# Nanobody substitutions against a pyridoxamine 5'-phosphate oxidase family protein

The nanobody covered a mixed surface of helices, strands and loops on a pyridoxamine 5'-phosphate oxidase family protein from Methanonatronarchaeia. All structures and binding outcomes here came from computation, and none was measured.

Target sequence: MARLTDELMEFMENNPAELATADKDGVPHVAPKGSVVVVDEDTIAYAEMYPEGRSAQNVRETGKAAVSIVDYPNQKAYMIRGDAELKDEGDSYKKIVEVIEQLPVDLPTPKYAGIIRIKEVINHSVGPEAGEKI

Starting nanobody: EVQLVESGGGLVQAGGSLRLSCAASGFKRSILLTTWYRQAPGKEREWVAAIFFDGALFYADSVKGRFTISRDNSKNTVYLQMNSLKPEDTAVYYCNVFTLGVSGSISNYWGQGTQVTVSS

Predicted complex (target, then binder):
């Protein structure tokens, strides 16, 4: 079972993330996610502000998602993929809502949290470790 | 080193336009929200427009239809296009950035501000 290490969590803390999803026909969609948080060593979450958007539709259709995290100056990158779902309740959802509610503007409460249960972590860094699973 | 640099302020007649820029550099964390605030003399600082990381846009009622916030990711710059300016828009305009850590912690950063003066 793939798990987040302390080193990967620190990497994620310092670098932006992109969310990848696909529909039933395999058509991909990629969107930036500034709201990715670690729930525990095998679970990450993000705010889903657009319940009728492409990423949300894809997760509902296929139950899969991946996140790419890249540090271009240091030529390091990781992909995290897993089973995904949208939830409007539970601890992961509550954590996401608490984050959004701290912001100073009147944002709508997120309809869902996107929750990814990690199945695979791949090193995408430039170098001899490219493609290695963690 | 995190830096937020505002520019584009100045003196303009009522009904005129200005474009403010907020150039961000040195951020290591994902930017969650970029917000323009303003503060008129003797008033509390208030937000006027914001852009969420996913592109969602938010406006205070006092500026809806007149102000437009936008982002150029290639330049790490957020803009505020201010049209149909009124004397009551006179203020120092500040750029603010919120970042989110993977633990769920939030940090925020402020620029130094740029003066906008609208004459009647």
């Amino acid at each position: 079972m793939a798990r987040l290490t302390d080193e990967l969590m620190e990497f994620m803390e310092n670098n932006p993330a992109e969310l990848a999803t696909a529909d039933k026909d395999g058509v991909p969609h990629v969107a930036p996610k500034g709201s990715v948080v670690v729930v525990d060593e095998d679970t990450i979450a993000y705010a889903e502000m657009y319940p009728e958007g492409r990423s949300a539709q894809n997760v509902r259709e296929t139950g899969k998602a991946a996140v790419s995290i890249v540090d271009y100056p240091n030529q390091k990158a990781y992909m995290i993929r897993g089973d995904a779902e949208l939830k409007d309740e539970g601890d992961s959802y509550k954590k996401i809502v608490e984050v959004i509610e701290q912001l100073p503007v009147d944002l709508p409460t997120p309809k869902y949290a996107g929750i990814i249960r990690i199945k695979e972590v791949i090193n995408h860094s430039v170098g001899p470790e490219a493609g290695e699973k963690i | 080193e995190v830096q937020l640099v505002e520019s584009g302020g100045g003196l303009v007649q009522a009904g005129g336009s200005l474009r403010l820029s907020c150039a961000a550099s040195g951020f290591k964390r994902s930017i969650l929200l970029t917000t323009w605030y303003r503060q008129a003399p003797g008033k509390e600082r208030e937000w006027v427009a914001a852009i969420f990381f996913d592109g969602a846009l938010f406006y205070a009622d006092s500026v809806k239809g007149r102000f437009t916030i936008s982002r150029d990711n290639s330049k790490n710059t957020v803009y505020l296009q201010m049209n149909s300016l009124k004397p009551e828009d006179t203020a120092v305009y500040y750029c603010n950035v919120f970042t989110l850590g993977v633990s769920g912690s939030i940090s925020n950063y402020w620029g130094q501000g740029t003066q906008v003066t609208v004459s009647s």

Numbering runs sequentially along each chain, without an antibody scheme. Initially, CDR1 and CDR3 met the target's M12–N15 and G34–V38 stretches, CDR2 reached target M49 and Y50, and all three loops touched the largely nonpolar target segment V99–P108. Each mutant was built from and compared with the baseline, the best design up to that point.

## 1. D54E and F58L

D54E and F58L, both in CDR2, were together predicted to boost binding and entered the baseline. D54 had rested against target Y50. The longer glutamate kept that contact, formed a salt bridge with target K33 and hydrogen-bonded to target S35. L58 retained target L107 while trading P108 for V105. The glutamate's reach was a plausible cause, though neither substitution was tested alone.

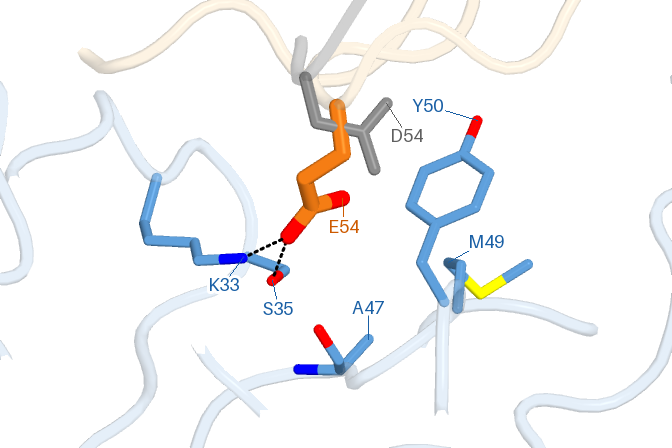
D54E near target K33, S35 and Y50, with the old side chain gray, the new one orange and target residues blue. Here and below, any dashes link polar atoms that lie close in one sampled model; some don't hold up in repeat predictions, and the text doesn't count them.

## 2. S30H

S30H in CDR1 was predicted to strengthen binding and was kept. Serine had leaned on target G34, whereas histidine lay against target P16, P32 and K33 and hydrogen-bonded to E18 and the A17 backbone. A ring with polar nitrogens appeared to suit this partly polar site. Next door, binder R29 exchanged its salt bridge with target E13 for hydrogen bonds to the target backbone at M12 and V36.

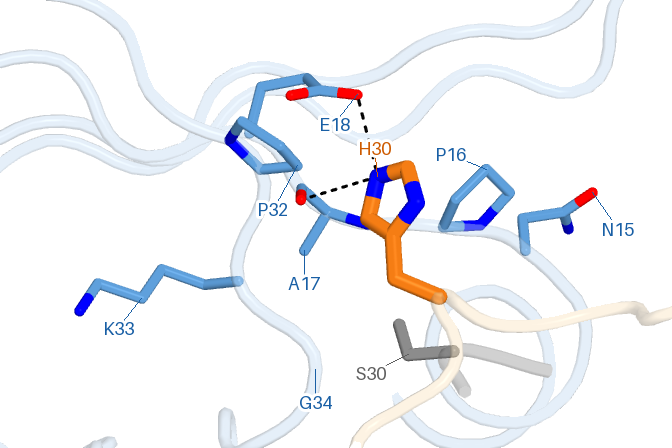
S30H among target P16, A17, E18, P32 and K33.

## 3. T35A and L100N

T35A in CDR1 with L100N in CDR3 was predicted to diminish binding sharply. T35 had only grazed target V105, and alanine made no lasting contact. N100 gave up leucine's contact with target V37 but hydrogen-bonded to the target V36 backbone. An amide may have been costly to bury there, or threonine may have supported the nanobody's fold.

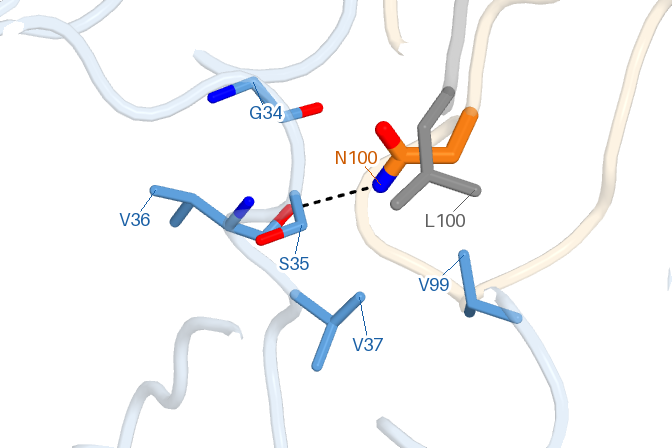
L100N beside target S35, V36, V37 and V99.

## 4. F52W and G104P

With F52W in CDR2 and G104P in CDR3, the predicted effect was strongly negative. No reliable binding arrangement emerged, so new contacts could not be read. F52 had nestled against target M49, I100 and L107, while G104 had skimmed target V37, V99 and Q102. Tryptophan might have crowded the patch, or proline might have restricted the loop.

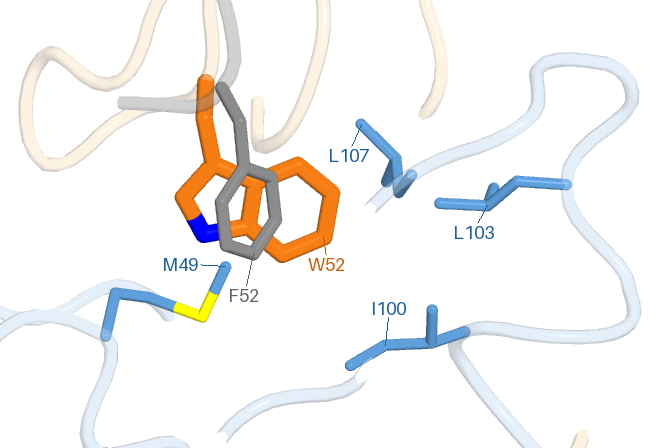
F52W with target M49, I100, L103 and L107.

## 5. H30N and V102S

The mutant carrying H30N and the CDR3 substitution V102S was expected to be a weaker binder. N30 lacked histidine's hydrogen bonds to target A17 and E18. S102 preserved the main-chain bonds to target E13 and V38 and added a bond to the E13 backbone, but lost valine's packing against both residues. Binder R29 also reverted to its salt bridge. Either smaller side chain could have been responsible.

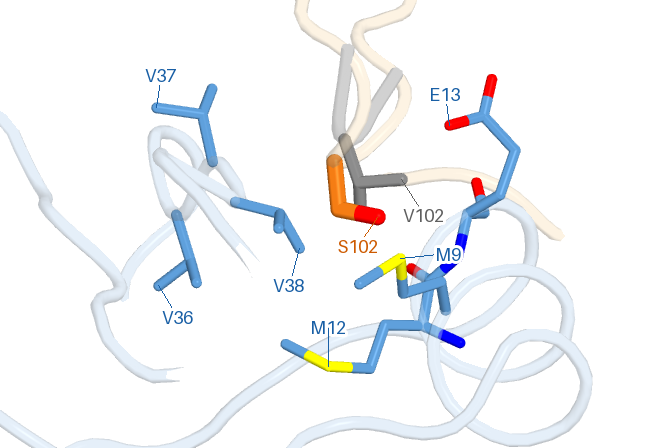
V102S near target M12, E13 and V38.

## 6. R29L and G104L

R29L combined with G104L was predicted to weaken binding greatly, and the complex could not be modelled with confidence. Leucine's side chain could not supply arginine's hydrogen bonds to the target backbone at M12 and V36. Replacing binder G104 also added bulk close to the target's V99–Q102 helix, a second possible cause.

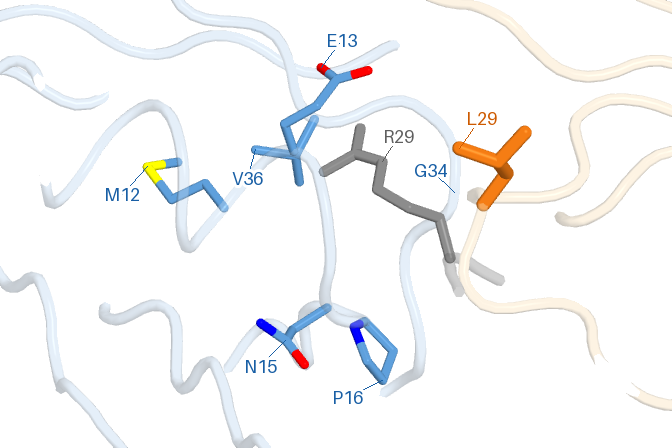
R29L, laid onto the earlier design's pose, with target M12, E13 and V36.

## 7. F98N and S105R

The predicted effect of the CDR3 pair F98N and S105R was positive, and both joined the baseline. N98 touched target L103 and P104, as phenylalanine had, and binder position 105 had no persistent target contact before or after. Binder H30 gained packing on target A17, and binder L33 on target P104, but these small shifts did not clearly explain the result.

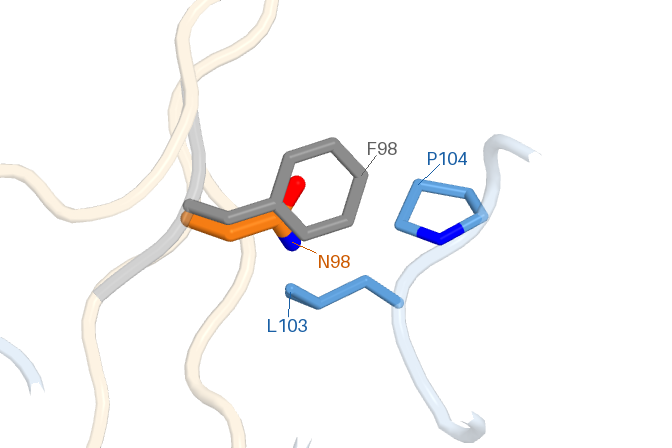
F98N against target L103 and P104.

## 8. L58Y

L58Y was predicted to diminish binding. Tyrosine kept target L107 and added P108, yet binder L33 and N98 both lost target P104, and binder L32 lost target G34. Although other contacts formed, the aromatic ring seemed to shift how the nanobody sat on the target's L103–P108 loop.

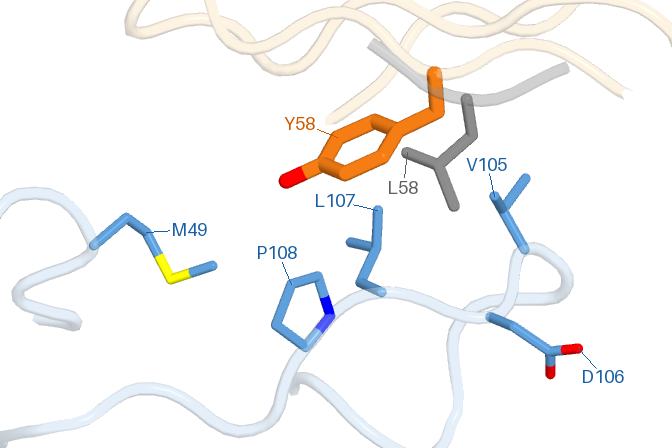
L58Y along target V105, L107 and P108.

## 9. L33F

L33F in CDR1 gave what was expected to be a weaker binder. Leucine had covered target L103, P104 and V105. Phenylalanine reached target L107 but left P104, as did binder N98. Both side chains are hydrophobic, so shape was the likelier issue.

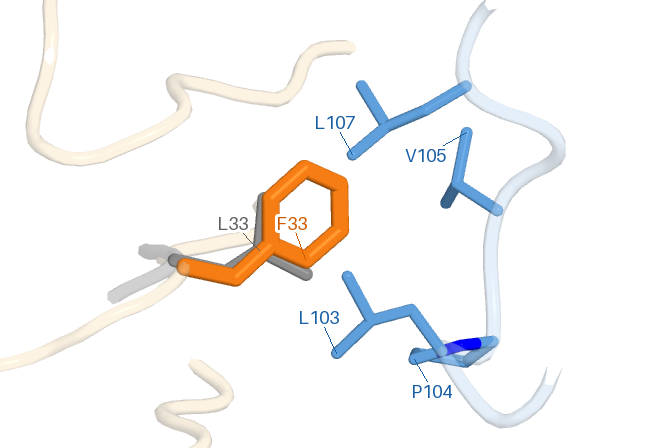
L33F facing target L103, P104, V105 and L107.

## 10. H30L and V102W

H30L with V102W was predicted to weaken binding. L30 forfeited the hydrogen bonds to target A17 and E18, and binder R29 lost its bonds to the target backbone. W102 retained valine's main-chain bonds, added others to target M12 and N15, and extended to target I44, V67 and I69. That deeper reach did not yield a net gain, perhaps because the indole displaced R29 or because histidine was missed.

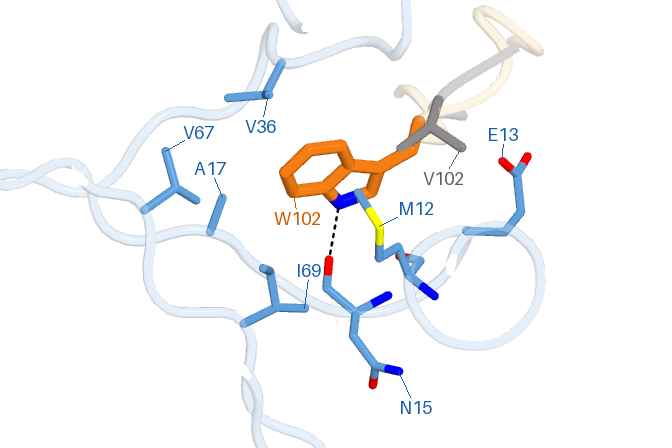
V102W among target M12, N15, A17, V36, V67 and I69.

## 11. T35P and E54D

For T35P and E54D, the predicted effect was negative. P35 made firmer contact with target V105 than threonine had. D54 only brushed target K33, M49 and Y50, losing the K33 salt bridge and the main-chain bond to Y50. This fitted the idea that the acid needed glutamate's length, although proline could also have strained the nanobody.

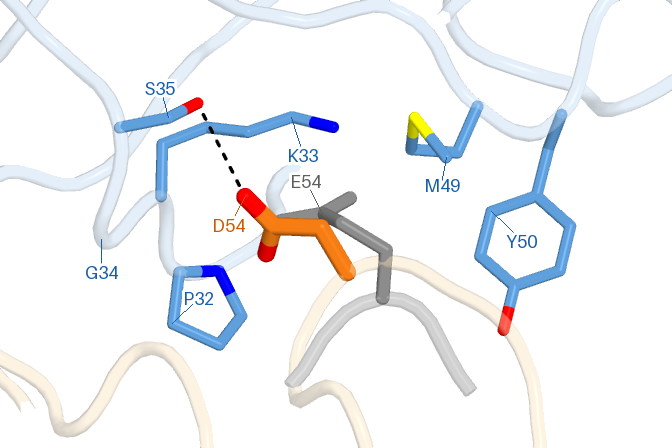
E54D near target K33, M49 and Y50.

## 12. V102I

V102I was predicted to leave binding about the same, so valine stayed. Isoleucine preserved the packing on target M12, E13 and V38 and the main-chain hydrogen bonds, while also touching target M9. The site apparently accepted either branched hydrophobic residue.

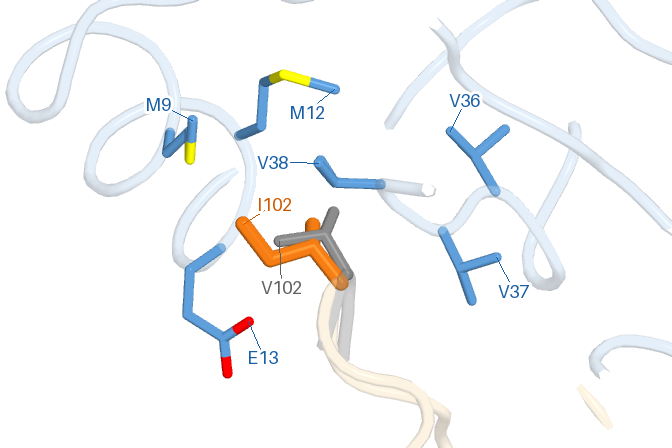
V102I beside target M9, M12, E13 and V38.

## 13. R29N

R29N was predicted to diminish binding severely. Asparagine merely brushed target N14, and arginine's bonds to the target M12 and V36 backbone disappeared. Binder K28 and H30 also lost their respective holds on target N14 and A17. This lone substitution suggested that arginine's long, hydrogen-bonding side chain anchored CDR1.

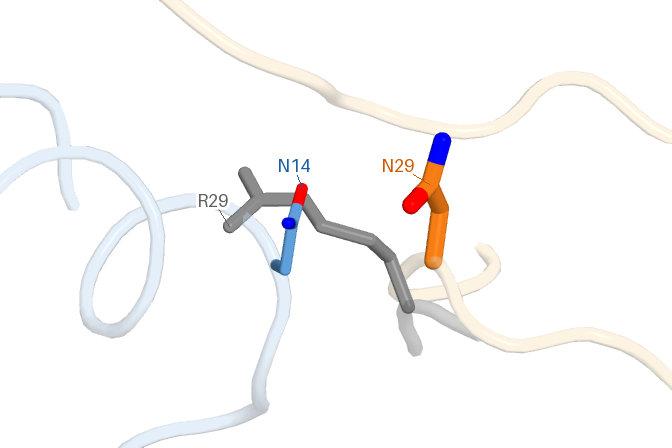
R29N near target N14, with the old binder laid onto the new pose.

## 14. G55D and L100S

With G55D in CDR2 and L100S, the predicted effect was neutral, and neither was kept. D55 lost glycine's main-chain bond to target Y50. Serine gave up most of leucine's packing on target S35, V37 and V99, but binder G104 and I106 gained main-chain bonds to target Q102, and binder F52 reached target L103. Gains and losses may have cancelled.

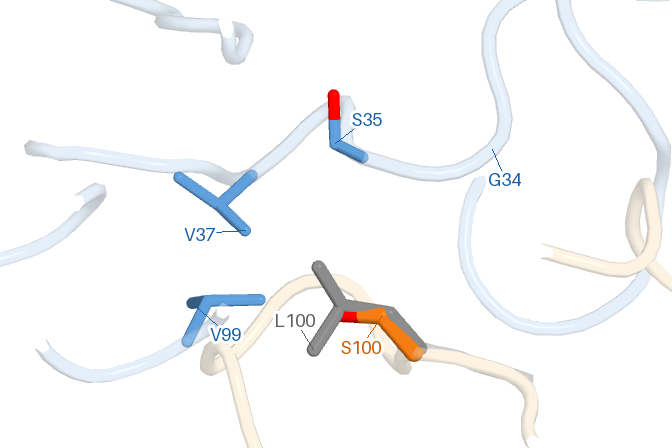
L100S with target G34, S35, V37 and V99.

## 15. L32M and E54H

L32M in CDR1 with E54H was expected to make a much weaker binder. M32 held target S35 and L103 but lost G34. H54 packed against and hydrogen-bonded to target Y50, but could not replace the salt bridge to target K33. Binder R29 lost its bonds to the target backbone too, so the disturbance extended beyond the substituted sites.

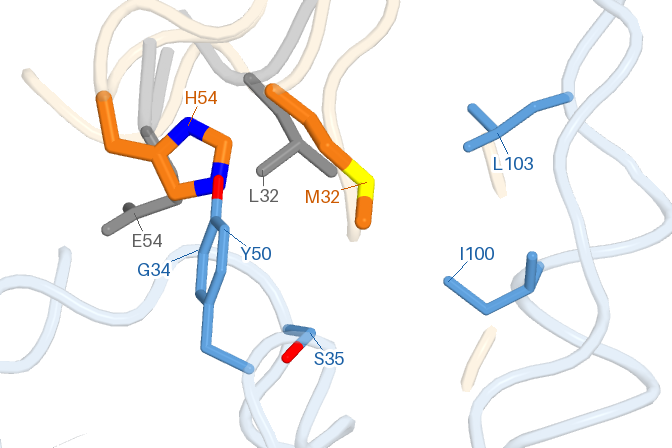
E54H and L32M with target G34, S35, Y50 and L103, the old binder laid onto the new pose.

## 16. R29P

The predicted effect of R29P was steeply negative. Proline, which has no hydrogen-bond donor, only grazed target E13 and N14. As with asparagine, binder K28 left target N14 and binder H30 left target A17, reinforcing the inference that arginine held this loop in place.

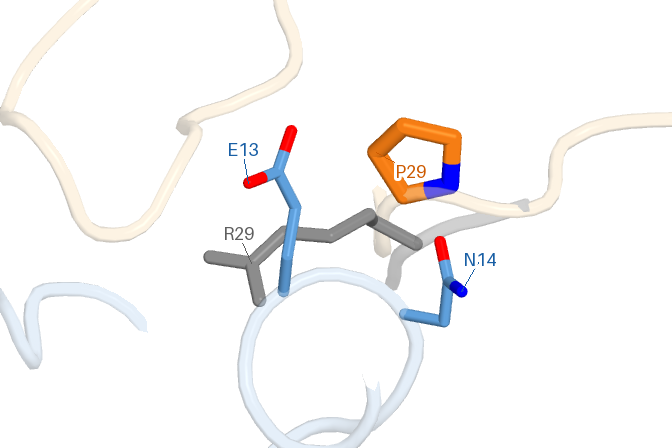
R29P near target E13 and N14, with the old binder laid onto the new pose.

## 17. L100A

L100A was predicted to boost binding and became the baseline. Alanine lost leucine's packing, only lightly touching target G34 and V99. As in the serine mutant, however, binder G104 and I106 formed main-chain bonds to target Q102, and binder F52 reached target L103. A small side chain probably let CDR3 settle against the target helix, this time with binder G55 still bonded to target Y50.

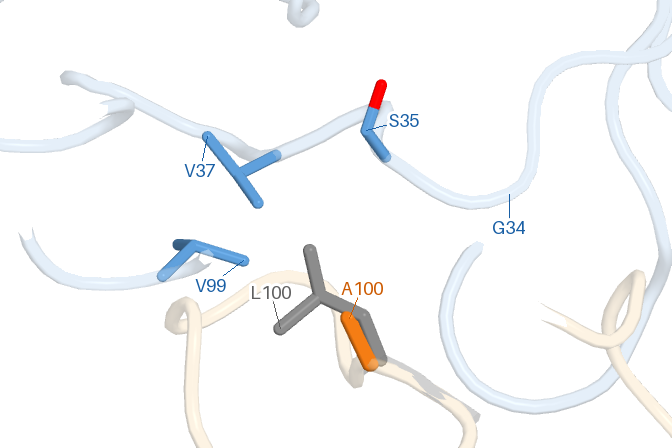
L100A with target G34, S35, V37 and V99.

## What the predictions favored on this target

The best design carried S30H, D54E, F58L, F98N, L100A and S105R. It had a confidently modelled interface and was expected to be a much stronger binder than the starting nanobody.

Final nanobody: EVQLVESGGGLVQAGGSLRLSCAASGFKRHILLTTWYRQAPGKEREWVAAIFFEGALLYADSVKGRFTISRDNSKNTVYLQMNSLKPEDTAVYYCNVNTAGVSGRISNYWGQGTQVTVSS

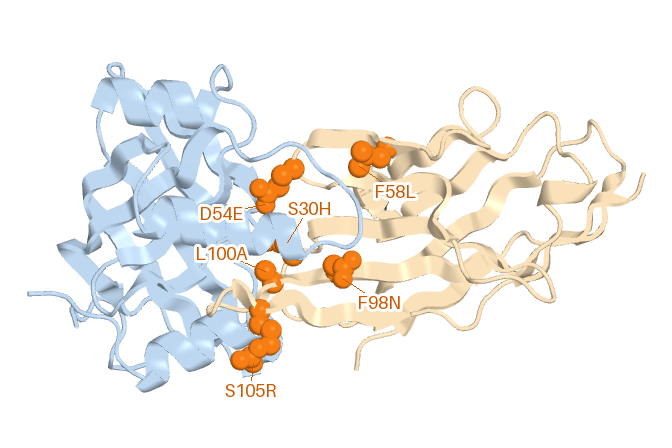
The whole final complex, with the target pale blue, the binder pale orange and side chains that differ from the start as orange spheres.

On the polar side of the site, the predictions favored side chains with the reach to make specific bonds. Binder R29, bonded to the target backbone at M12 and V36, was the clearest case. Binder H30 engaged target A17 and E18, and binder E54 paired with target K33, though its support came only from paired substitutions.

On the nonpolar side, fit mattered more than size. The predictions favored leucine over the aromatics tried at binder positions 33 and 58, alanine at 100, and valine or isoleucine at 102 against target M12 and V38. Binder F52 covered target M49, I100, L103 and L107 in the final model, while N98 and R105 helped as a pair for unclear reasons.

The main things to avoid were replacing binder R29, removing the hydrogen bonds of H30 or E54, and adding bulk just to collect contacts. Changes at binder T35, F52 and G104 also warranted caution, although each fared poorly only alongside another substitution.